This target is a DUF7079 domain-containing protein from the bacterium Malaciobacter molluscorum, possibly one domain of the full protein. The site combines two loop stretches, Leu18 to Glu23 and Ile62 to Glu68, with Tyr25 and Leu60 from helices. It offers greasy surface at Ile63 and Trp67 and negative charge at Asp19, Glu21, Glu23 and Glu68. The binder is a 67-residue minibinder. All structures and binding outcomes here are computed estimates; none has been measured.

Target sequence: MNNDDQLKMWRALSDLFLDTEIEDYIYKYVARTVSECGLSLAEAEEILWYEVYPVLEGNLRIITGVWEGWSDSWLLQNLPAPVRPNSIHGDPSIIKEIKRCWQCVTEAYESQNV

Starting binder, the first parent: SMSPELQKLKAEVGDVAKDMAAGEKTLSKAEHKAKLKSLKKRVKKQPDGYYAAMLVSYIKRLLKRLQ

Structure prediction before any mutation:
Amino acid sequence: MNNDDQLKMWRALSDLFLDTEIEDYIYKYVARTVSECGLSLAEAEEILWYEVYPVLEGNLRIITGVWEGWSDSWLLQNLPAPVRPNSIHGDPSIIKEIKRCWQCVTEAYESQNV
Amino acid sequence: SMSPELQKLKAEVGDVAKDMAAGEKTLSKAEHKAKLKSLKKRVKKQPDGYYAAMLVSYIKRLLKRLQ
Repeated sequence: MNNDDQLKMWRALSDLFLDTEIEDYIYKYVARTVSECGLSLAEAEEILWYEVYPVLEGNLRIITGVWEGWSDSWLLQNLPAPVRPNSIHGDPSIIKEIKRCWQCVTEAYESQNV
Repeated sequence: SMSPELQKLKAEVGDVAKDMAAGEKTLSKAEHKAKLKSLKKRVKKQPDGYYAAMLVSYIKRLLKRLQ
């Protein structure tokens, strides 16, 4: 995956961590971005859990979290290098919520790719 | 771009959120709810757009935290 596609995927996945209600148009946007980047759902889910989640899950634990999004420069500076962690750690309730969001993305993706 | 009225509404929502997060609050939970419900109505009266939709979604999140 090239650098432009990686940034597009980071930008889309980061929206799942905003301090907002996550509306259906976000799930559709994420699903569309997976297709546009030429990724499988499995490849995109690896980016979600190993590159995005470790950095952004904390935004879901605070009352005044980022709600307007992260800039491209911030994402490039703060999301991890190619070396990925061996396992996923964190608050079980947050992990459950992100799994639910990913299921919604998966459903939107399958609807778009019938 | 964000209109002057939408910028003002954003600032008012931000002020409520700051008080909700403060260790020593100036408003009660009921006052937070009332202000956020009023602000949501005012944002919904603005012209449709990406920024207004996101501000509504933020207000919805803040209201859920007060349940």

## Mutant 1: A17R, A21S, S57Y

What's the binding outcome of combining A17R and A21S in helix 1 with S57Y in helix 3?

Prediction: A large reduction, so the parent stays. In the parent, Ala17 makes slight contact with the target's Thr64 and Ala21 rests against Ile63. Ser57 sits against Thr20, pairs backbone to backbone with Glu21 and hydrogen-bonds to Glu23. The mutant has no reliable modelled placement, so its new contacts can't be read. One plausible reason is size: tyrosine is far bulkier than the serine it replaces.

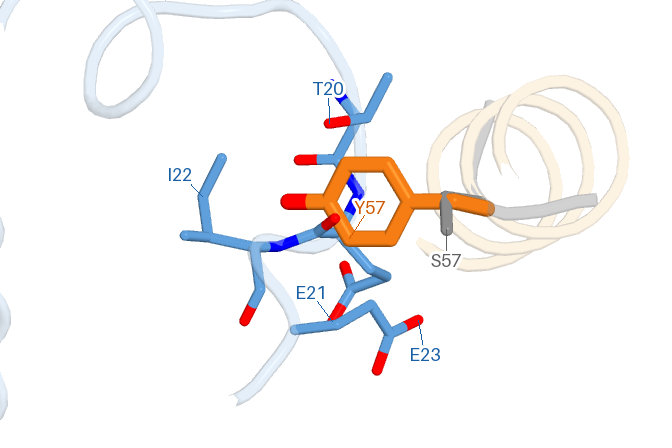
S57Y laid onto the parent's pose, with the old side chain in gray, the new one in orange and target residues Thr20, Glu21, Ile22 and Glu23 in blue. Only one of the repeated predictions is pictured each time, with dashes for its possible hydrogen bonds; the text follows the consensus of the predictions, so the two can differ.

## Mutant 2: K18T, Y58H, K60A, R61H

Tell me if K18T in helix 1, together with Y58H, K60A and R61H in helix 3, compromises binding.

Prediction: Yes, binding is plainly compromised, and the parent is kept. Lys60 had a salt bridge with the target's Glu23; Ala60 only grazes Glu21. Arg61 had one with Asp19; His61 hydrogen-bonds to Asp19 and Glu21 instead. His58 still covers Asp19 and Trp67 and adds a hydrogen bond to Asp19's backbone, while position 18 hardly changes. Ser57 also loses its hydrogen bond to Glu23. The lost positive charge at position 60 probably matters, though the four mutations can't be separated.

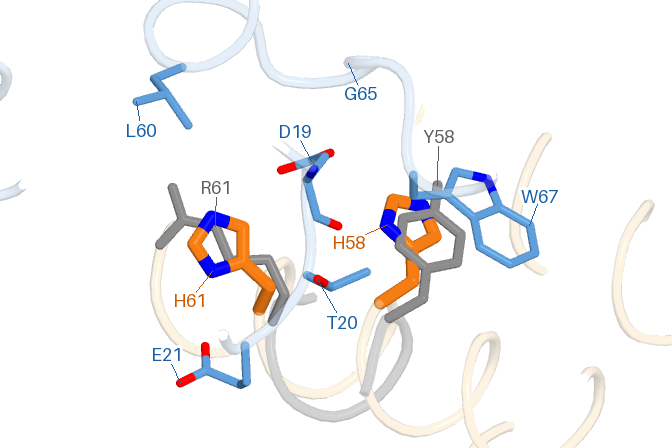
R61H and Y58H with target residues Asp19, Thr20, Glu21, Leu60, Gly65 and Trp67.

## Mutant 3: A21M, R61I, K64R, R65W

Do A21M in helix 1 and R61I, K64R and R65W in helix 3 make the binder–target association less stable?

Prediction: Yes, the association becomes much less stable; the parent is unchanged. Arg61 and Arg65 both form salt bridges with the target's Asp19, Lys64 forms one with Glu21, and Ala21 lies on Ile63. No trustworthy pose emerges for the mutant. Removing both arginine charges that face Asp19 may be a large part of the problem.

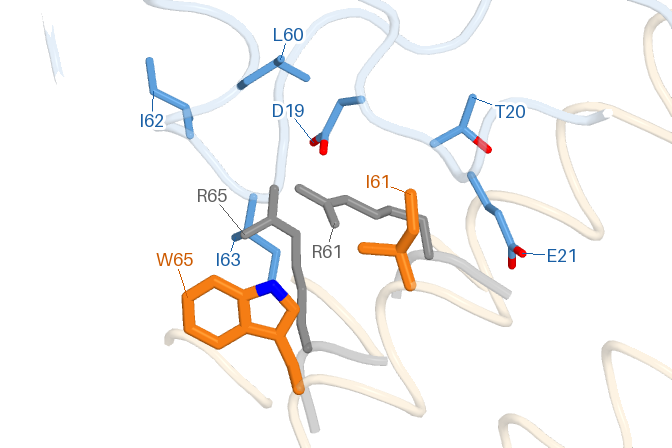
R65W and R61I with target residues Asp19, Thr20, Glu21, Leu60, Ile62 and Ile63.

## Mutant 4: A17I, L55Q, K64L

Should I prioritize A17I in helix 1 with L55Q and K64L in helix 3 when choosing which binders to make?

Prediction: No, deprioritize it; binding falls sharply and the parent stays. Leu55 lies against the target's Trp67, Lys64 bridges to Glu21, and Ala17 has only a light touch on Thr64. The replacements can't be placed with confidence. Leucine carries no charge to answer Glu21, which likely hurts, but the combination doesn't show how much each mutation costs.

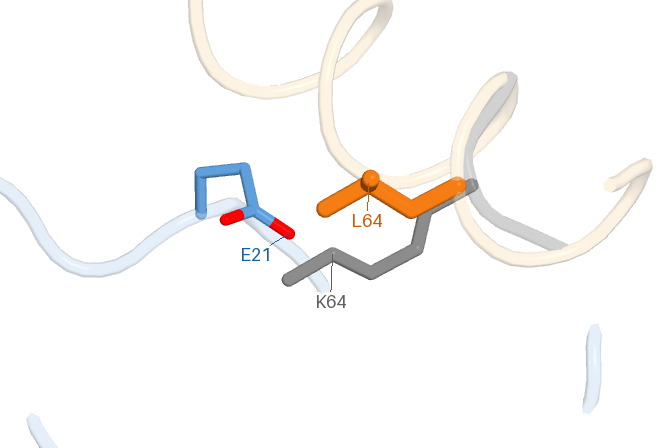
K64L laid onto the parent's pose, with target residue Glu21.

## Mutant 5: A17P, Y51L, L55N

Real talk, is A17P in helix 1 with Y51L and L55N in helix 3 bad news for binding?

Prediction: Yes, binding suffers badly, and the parent carries on. Ala17 grazes the target's Thr64, Tyr51 has no steady target contact, and Leu55 covers part of Trp67. The model is too uncertain to show what replaces them. Proline is a poor fit inside a helix, so A17P may disturb the binder itself; the contacts can't confirm this.

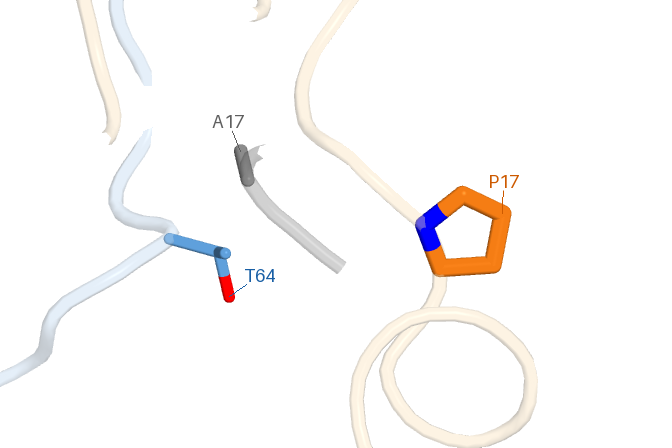
A17P laid onto the parent's pose, with target residue Thr64.

## Mutant 6: K18T, S57R, Y58H

Could K18T in helix 1 with S57R and Y58H in helix 3 boost the avidity of the binder for the target?

Prediction: No, it likely reduces binding by a wide margin; the parent remains. Ser57 is closely engaged with the target's Thr20, Glu21 and Glu23, and Tyr58 rests on Asp19 and Trp67. Lys18 adds little, just a brush with Thr64. The mutant's pose is unreliable. Arginine's charge might seem to suit the nearby glutamates, but its length may not suit a place held by small serine.

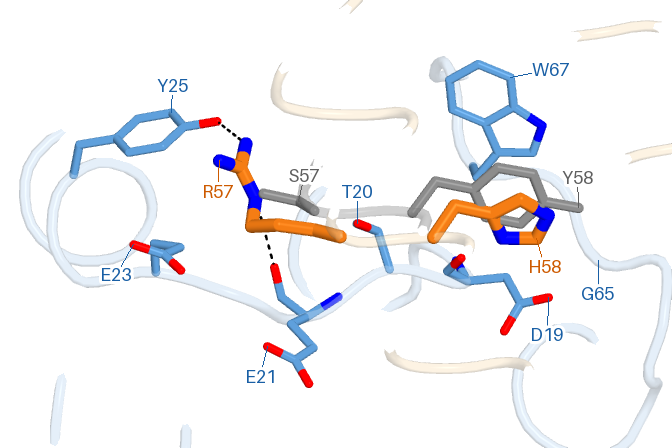
S57R and Y58H with target residues Asp19, Thr20, Glu21, Glu23, Tyr25, Gly65 and Trp67.

## Mutant 7: K10Y, M54I, L62G, K64Y

What's the binding outcome of K10Y in helix 1 with M54I, L62G and K64Y in helix 3?

Prediction: A large reduction, leaving the parent in place. Lys10 and Lys64 hold salt bridges with the target's Glu68 and Glu21. Met54 covers Trp67 and Glu68, and Leu62 lightly meets Ile63. None of the new contacts can be trusted. Both tyrosines give up a positive charge facing an acid, a likely contributor.

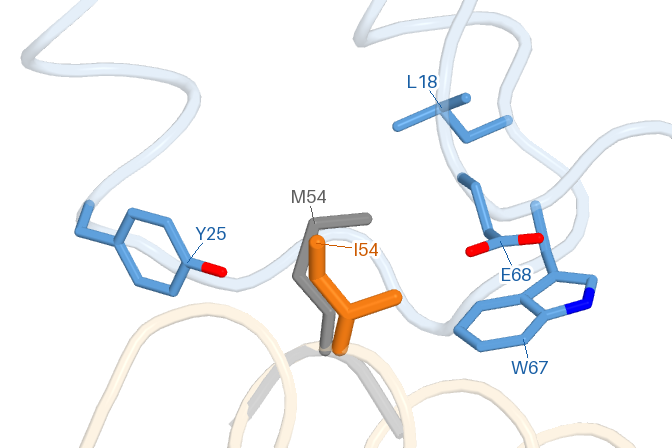
M54I laid onto the parent's pose, with target residues Leu18, Tyr25, Trp67 and Glu68.

## Mutant 8: R65Y

Tell me if R65Y, a single mutation in helix 3, compromises binding.

Prediction: No, binding is about the same, but without a gain the parent is not replaced. Arg65 has a salt bridge with the target's Asp19, a hydrogen bond to Ile62's backbone and packing against Ile63. Tyr65 keeps the last two and swaps the salt bridge for a hydrogen bond to Asp19. Tyr58 and Arg61 also gain hydrogen bonds to the backbones of Ile63 and Leu60. Tyrosine's polar, aromatic side chain apparently compensates for the lost charge.

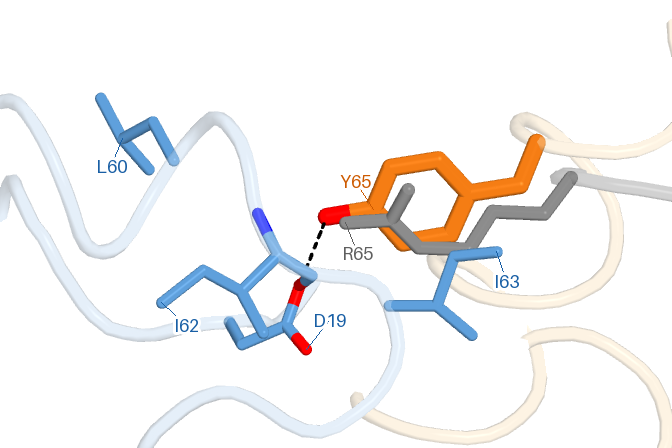
R65Y with target residues Asp19, Leu60, Ile62 and Ile63.

## Mutant 9: K10N, S57F, R61Q

Do K10N in helix 1 and S57F and R61Q in helix 3 make the association less stable?

Prediction: Yes, much less stable, so the parent is retained. Lys10 pairs with the target's Glu68 and Arg61 with Asp19, while Ser57 engages Thr20, Glu21 and Glu23. The mutant's placement is not dependable. Asparagine and glutamine are polar but uncharged, so losing two salt bridges is a reasonable suspect.

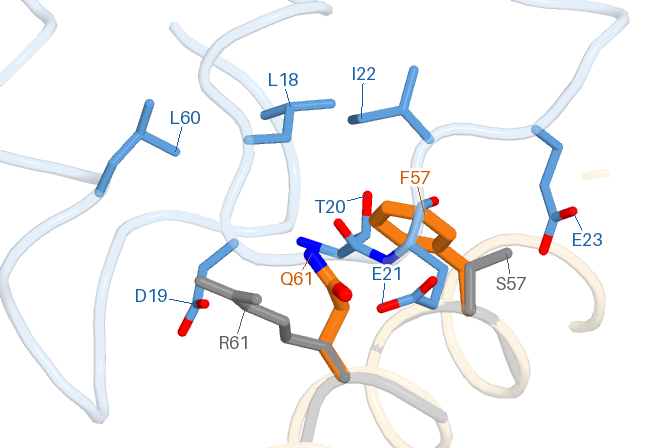
S57F and R61Q laid onto the parent's pose, with target residues Leu18, Asp19, Thr20, Glu21, Ile22, Glu23 and Leu60.

## Mutant 10: A17L, S57A, Y58V

Should I prioritize A17L in helix 1 with S57A and Y58V in helix 3?

Prediction: No, deprioritize it; binding drops heavily and the parent stands. Ser57 hydrogen-bonds to the target's Glu23, Tyr58 spreads over Asp19 and Trp67, and Ala17 just reaches Thr64. The new interface can't be read reliably. Alanine is small like serine but lacks its hydroxyl, so a lost hydrogen bond may contribute.

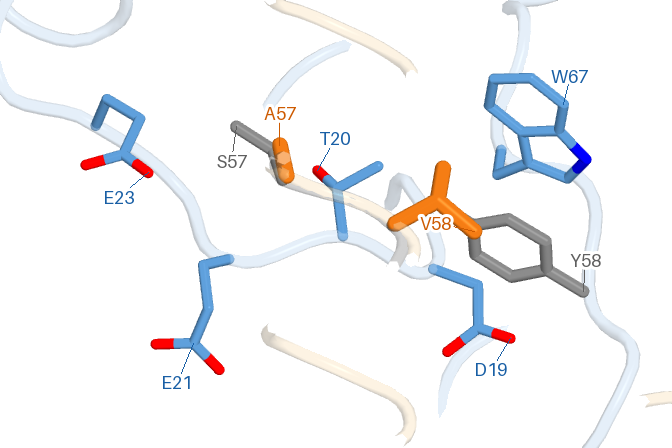
Y58V and S57A laid onto the parent's pose, with target residues Asp19, Thr20, Glu21, Glu23 and Trp67.

## Mutant 11: D15K, K18E, R42K, Y58K

Real talk, are D15K and K18E in helix 1, R42K in helix 2 and Y58K in helix 3 bad news for binding?

Prediction: Yes, binding suffers greatly, and the parent is untouched. Yet Lys58 gains a salt bridge with the target's Asp19 and hydrogen bonds to the backbones of Asp19 and Ile63, and it still lies on Trp67. Positions 15 and 42 lack steady target contact before and after, and position 18 still only skims Thr64. These contacts don't explain so large a drop.

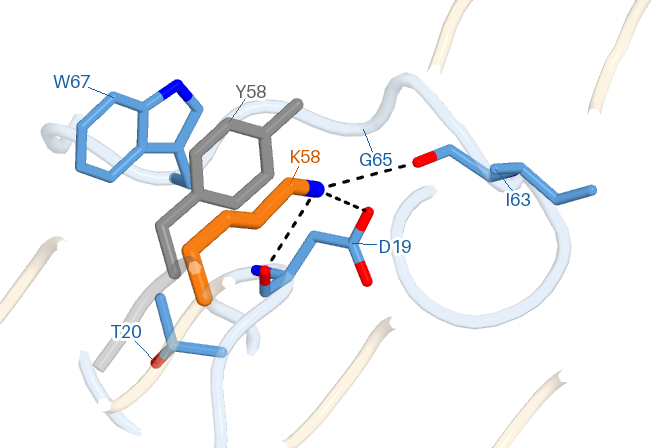
Y58K with target residues Asp19, Thr20, Ile63, Gly65 and Trp67.

## Mutant 12: A21L, M54F, R65H

Could A21L in helix 1 with M54F and R65H in helix 3 boost the avidity of the binder for the target?

Prediction: No, it likely reduces binding strongly; the parent holds. Ala21 sits on the target's Ile63, Met54 on Trp67 and Glu68, and Arg65 reaches Asp19, Ile62 and Ile63. No replacement has a dependable position. Leucine and phenylalanine are both bulkier than what they replace, so crowding is possible but unproven.

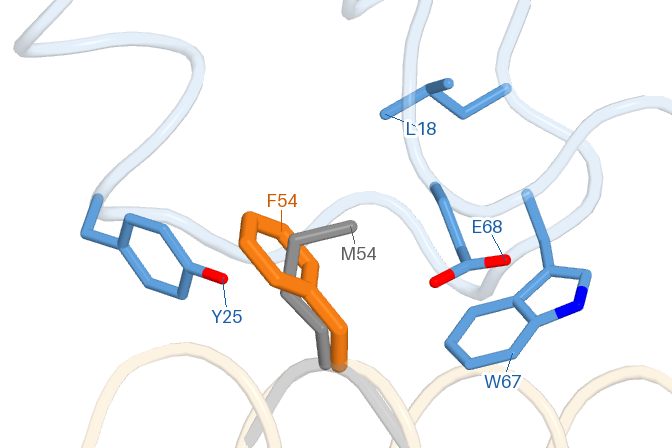
M54F laid onto the parent's pose, with target residues Leu18, Tyr25, Trp67 and Glu68.

## Mutant 13: K10E, R61Q, K64R

What's the binding outcome of K10E in helix 1 with R61Q and K64R in helix 3?

Prediction: A large reduction; the parent is still the starting binder. Lys10, Arg61 and Lys64 form salt bridges with the target's Glu68, Asp19 and Glu21 respectively. The mutant's contacts remain unresolved. K10E replaces an attraction to Glu68 with a like charge, a probable weakness, whereas K64R keeps its positive charge.

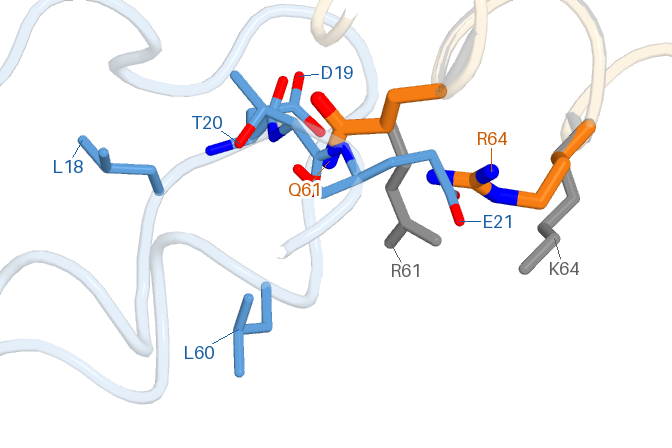
R61Q and K64R laid onto the parent's pose, with target residues Leu18, Asp19, Thr20, Glu21 and Leu60.

## Mutant 14: G14E, M54Q, K64R

Tell me if G14E in helix 1 with M54Q and K64R in helix 3 compromises binding.

Prediction: It doesn't; it plainly strengthens it, and this mutant becomes the parent. Gln54 still covers the target's Trp67 and Glu68, as Met54 did, and adds hydrogen bonds to their backbones. Arg64 preserves the salt bridge with Glu21. Glu14, where glycine had no steady contact, hydrogen-bonds with Trp67 but sits near the like-charged Glu68. Glutamine's added polarity may help, though the three mutations share the credit.

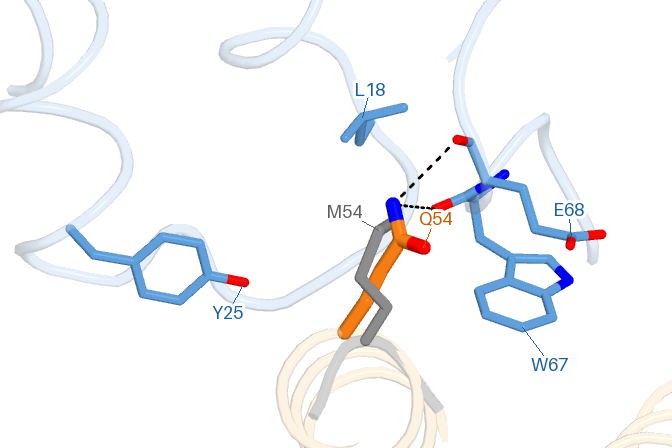
M54Q with target residues Leu18, Tyr25, Trp67 and Glu68.

## Mutant 15: Y58H

Does Y58H, alone in helix 3, make the association less stable?

Prediction: No, the association becomes plainly more stable, and His58 joins the parent. Tyr58 rests on the target's Asp19 and Trp67. His58 does too, and adds a hydrogen bond to Asp19's backbone. Histidine is smaller but still aromatic and polar, which probably lets it do both jobs. Here the gain belongs to this one mutation, on a parent that already has Glu14, Gln54 and Arg64.

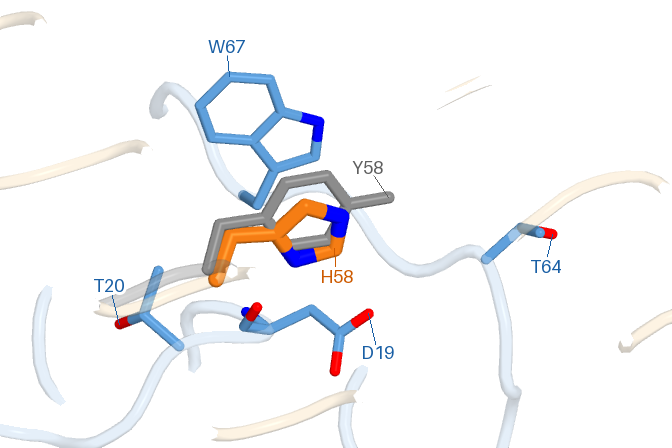
Y58H with target residues Asp19, Thr20, Thr64 and Trp67.

## Mutant 16: K18L, D48P, Y51K, R65Y

Should I prioritize K18L in helix 1, D48P in a loop, and Y51K and R65Y in helix 3?

Prediction: Yes, prioritize it; binding plainly rises, and all four mutations are carried forward. Lys51 forms a salt bridge with the target's Glu68, where Tyr51 had no steady contact. Tyr65 trades Arg65's salt bridge with Asp19 for a hydrogen bond, keeping its contacts with Ile62 and Ile63. Tyr50 now meets Tyr25, and Arg61 hydrogen-bonds to Leu60's backbone. Leu18 still barely reaches Thr64, and position 48 stays without steady contact. The new opposite-charge pair at position 51 may help, but no single mutation is isolated.

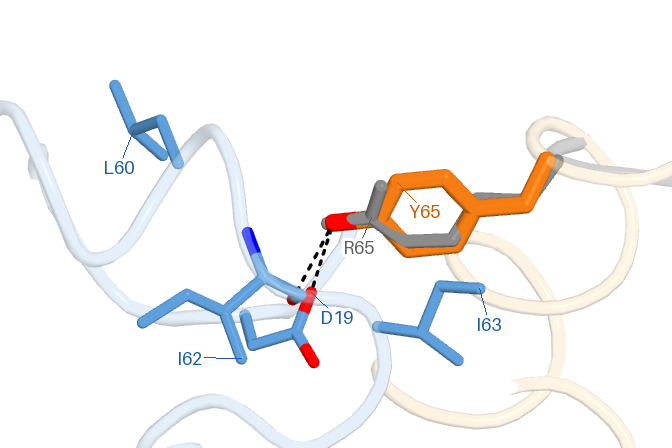
R65Y with target residues Asp19, Leu60, Ile62 and Ile63.

## The final binder

The last mutant is the overall best, predicted to bind far better than the starting binder.

Final binder sequence: SMSPELQKLKAEVEDVALDMAAGEKTLSKAEHKAKLKSLKKRVKKQPPGYKAAQLVSHIKRLLRYLQ

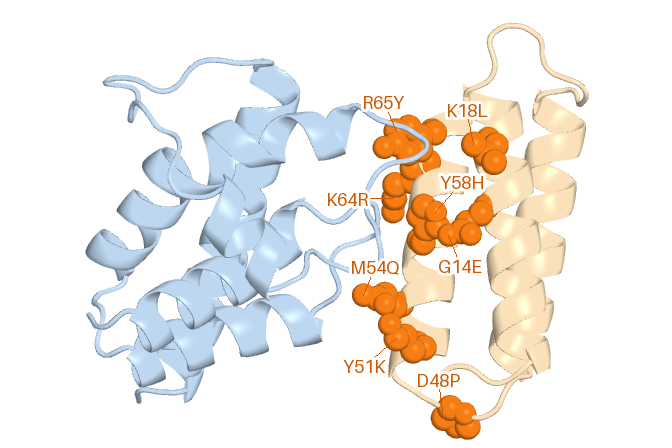
The whole final complex, with the target in pale blue, the binder in pale orange and side chains that differ from the start as orange spheres.

## What this target wants from a binder

The predictions favor a helix 3 that carries most of the interface, supported by helix 1. Positive side chains suit positions 10, 60, 61 and 64, facing the target's acids; every mutant that removed one of these charges fell, though always alongside other mutations. At 64, arginine appears in both losing and winning combinations, so it seems acceptable rather than decisive. Lysine at 51 looks promising opposite Glu68.

Near Trp67, keep leucine at 55, since both polar replacements came in losing groups. Glutamine at 54 features in a winning group, while isoleucine and phenylalanine do not. Position 58 favors histidine, the clearest single gain, although it also appeared in two losing combinations on the starting binder. Position 65 accepts arginine or tyrosine.

Keep serine at 57 and alanine at 17 and 21: every replacement tried there came in a much weaker mutant, though never alone. Above all, avoid stripping out several charge pairs at once, and don't assume that a new salt bridge guarantees a gain, as Y58K's combination shows.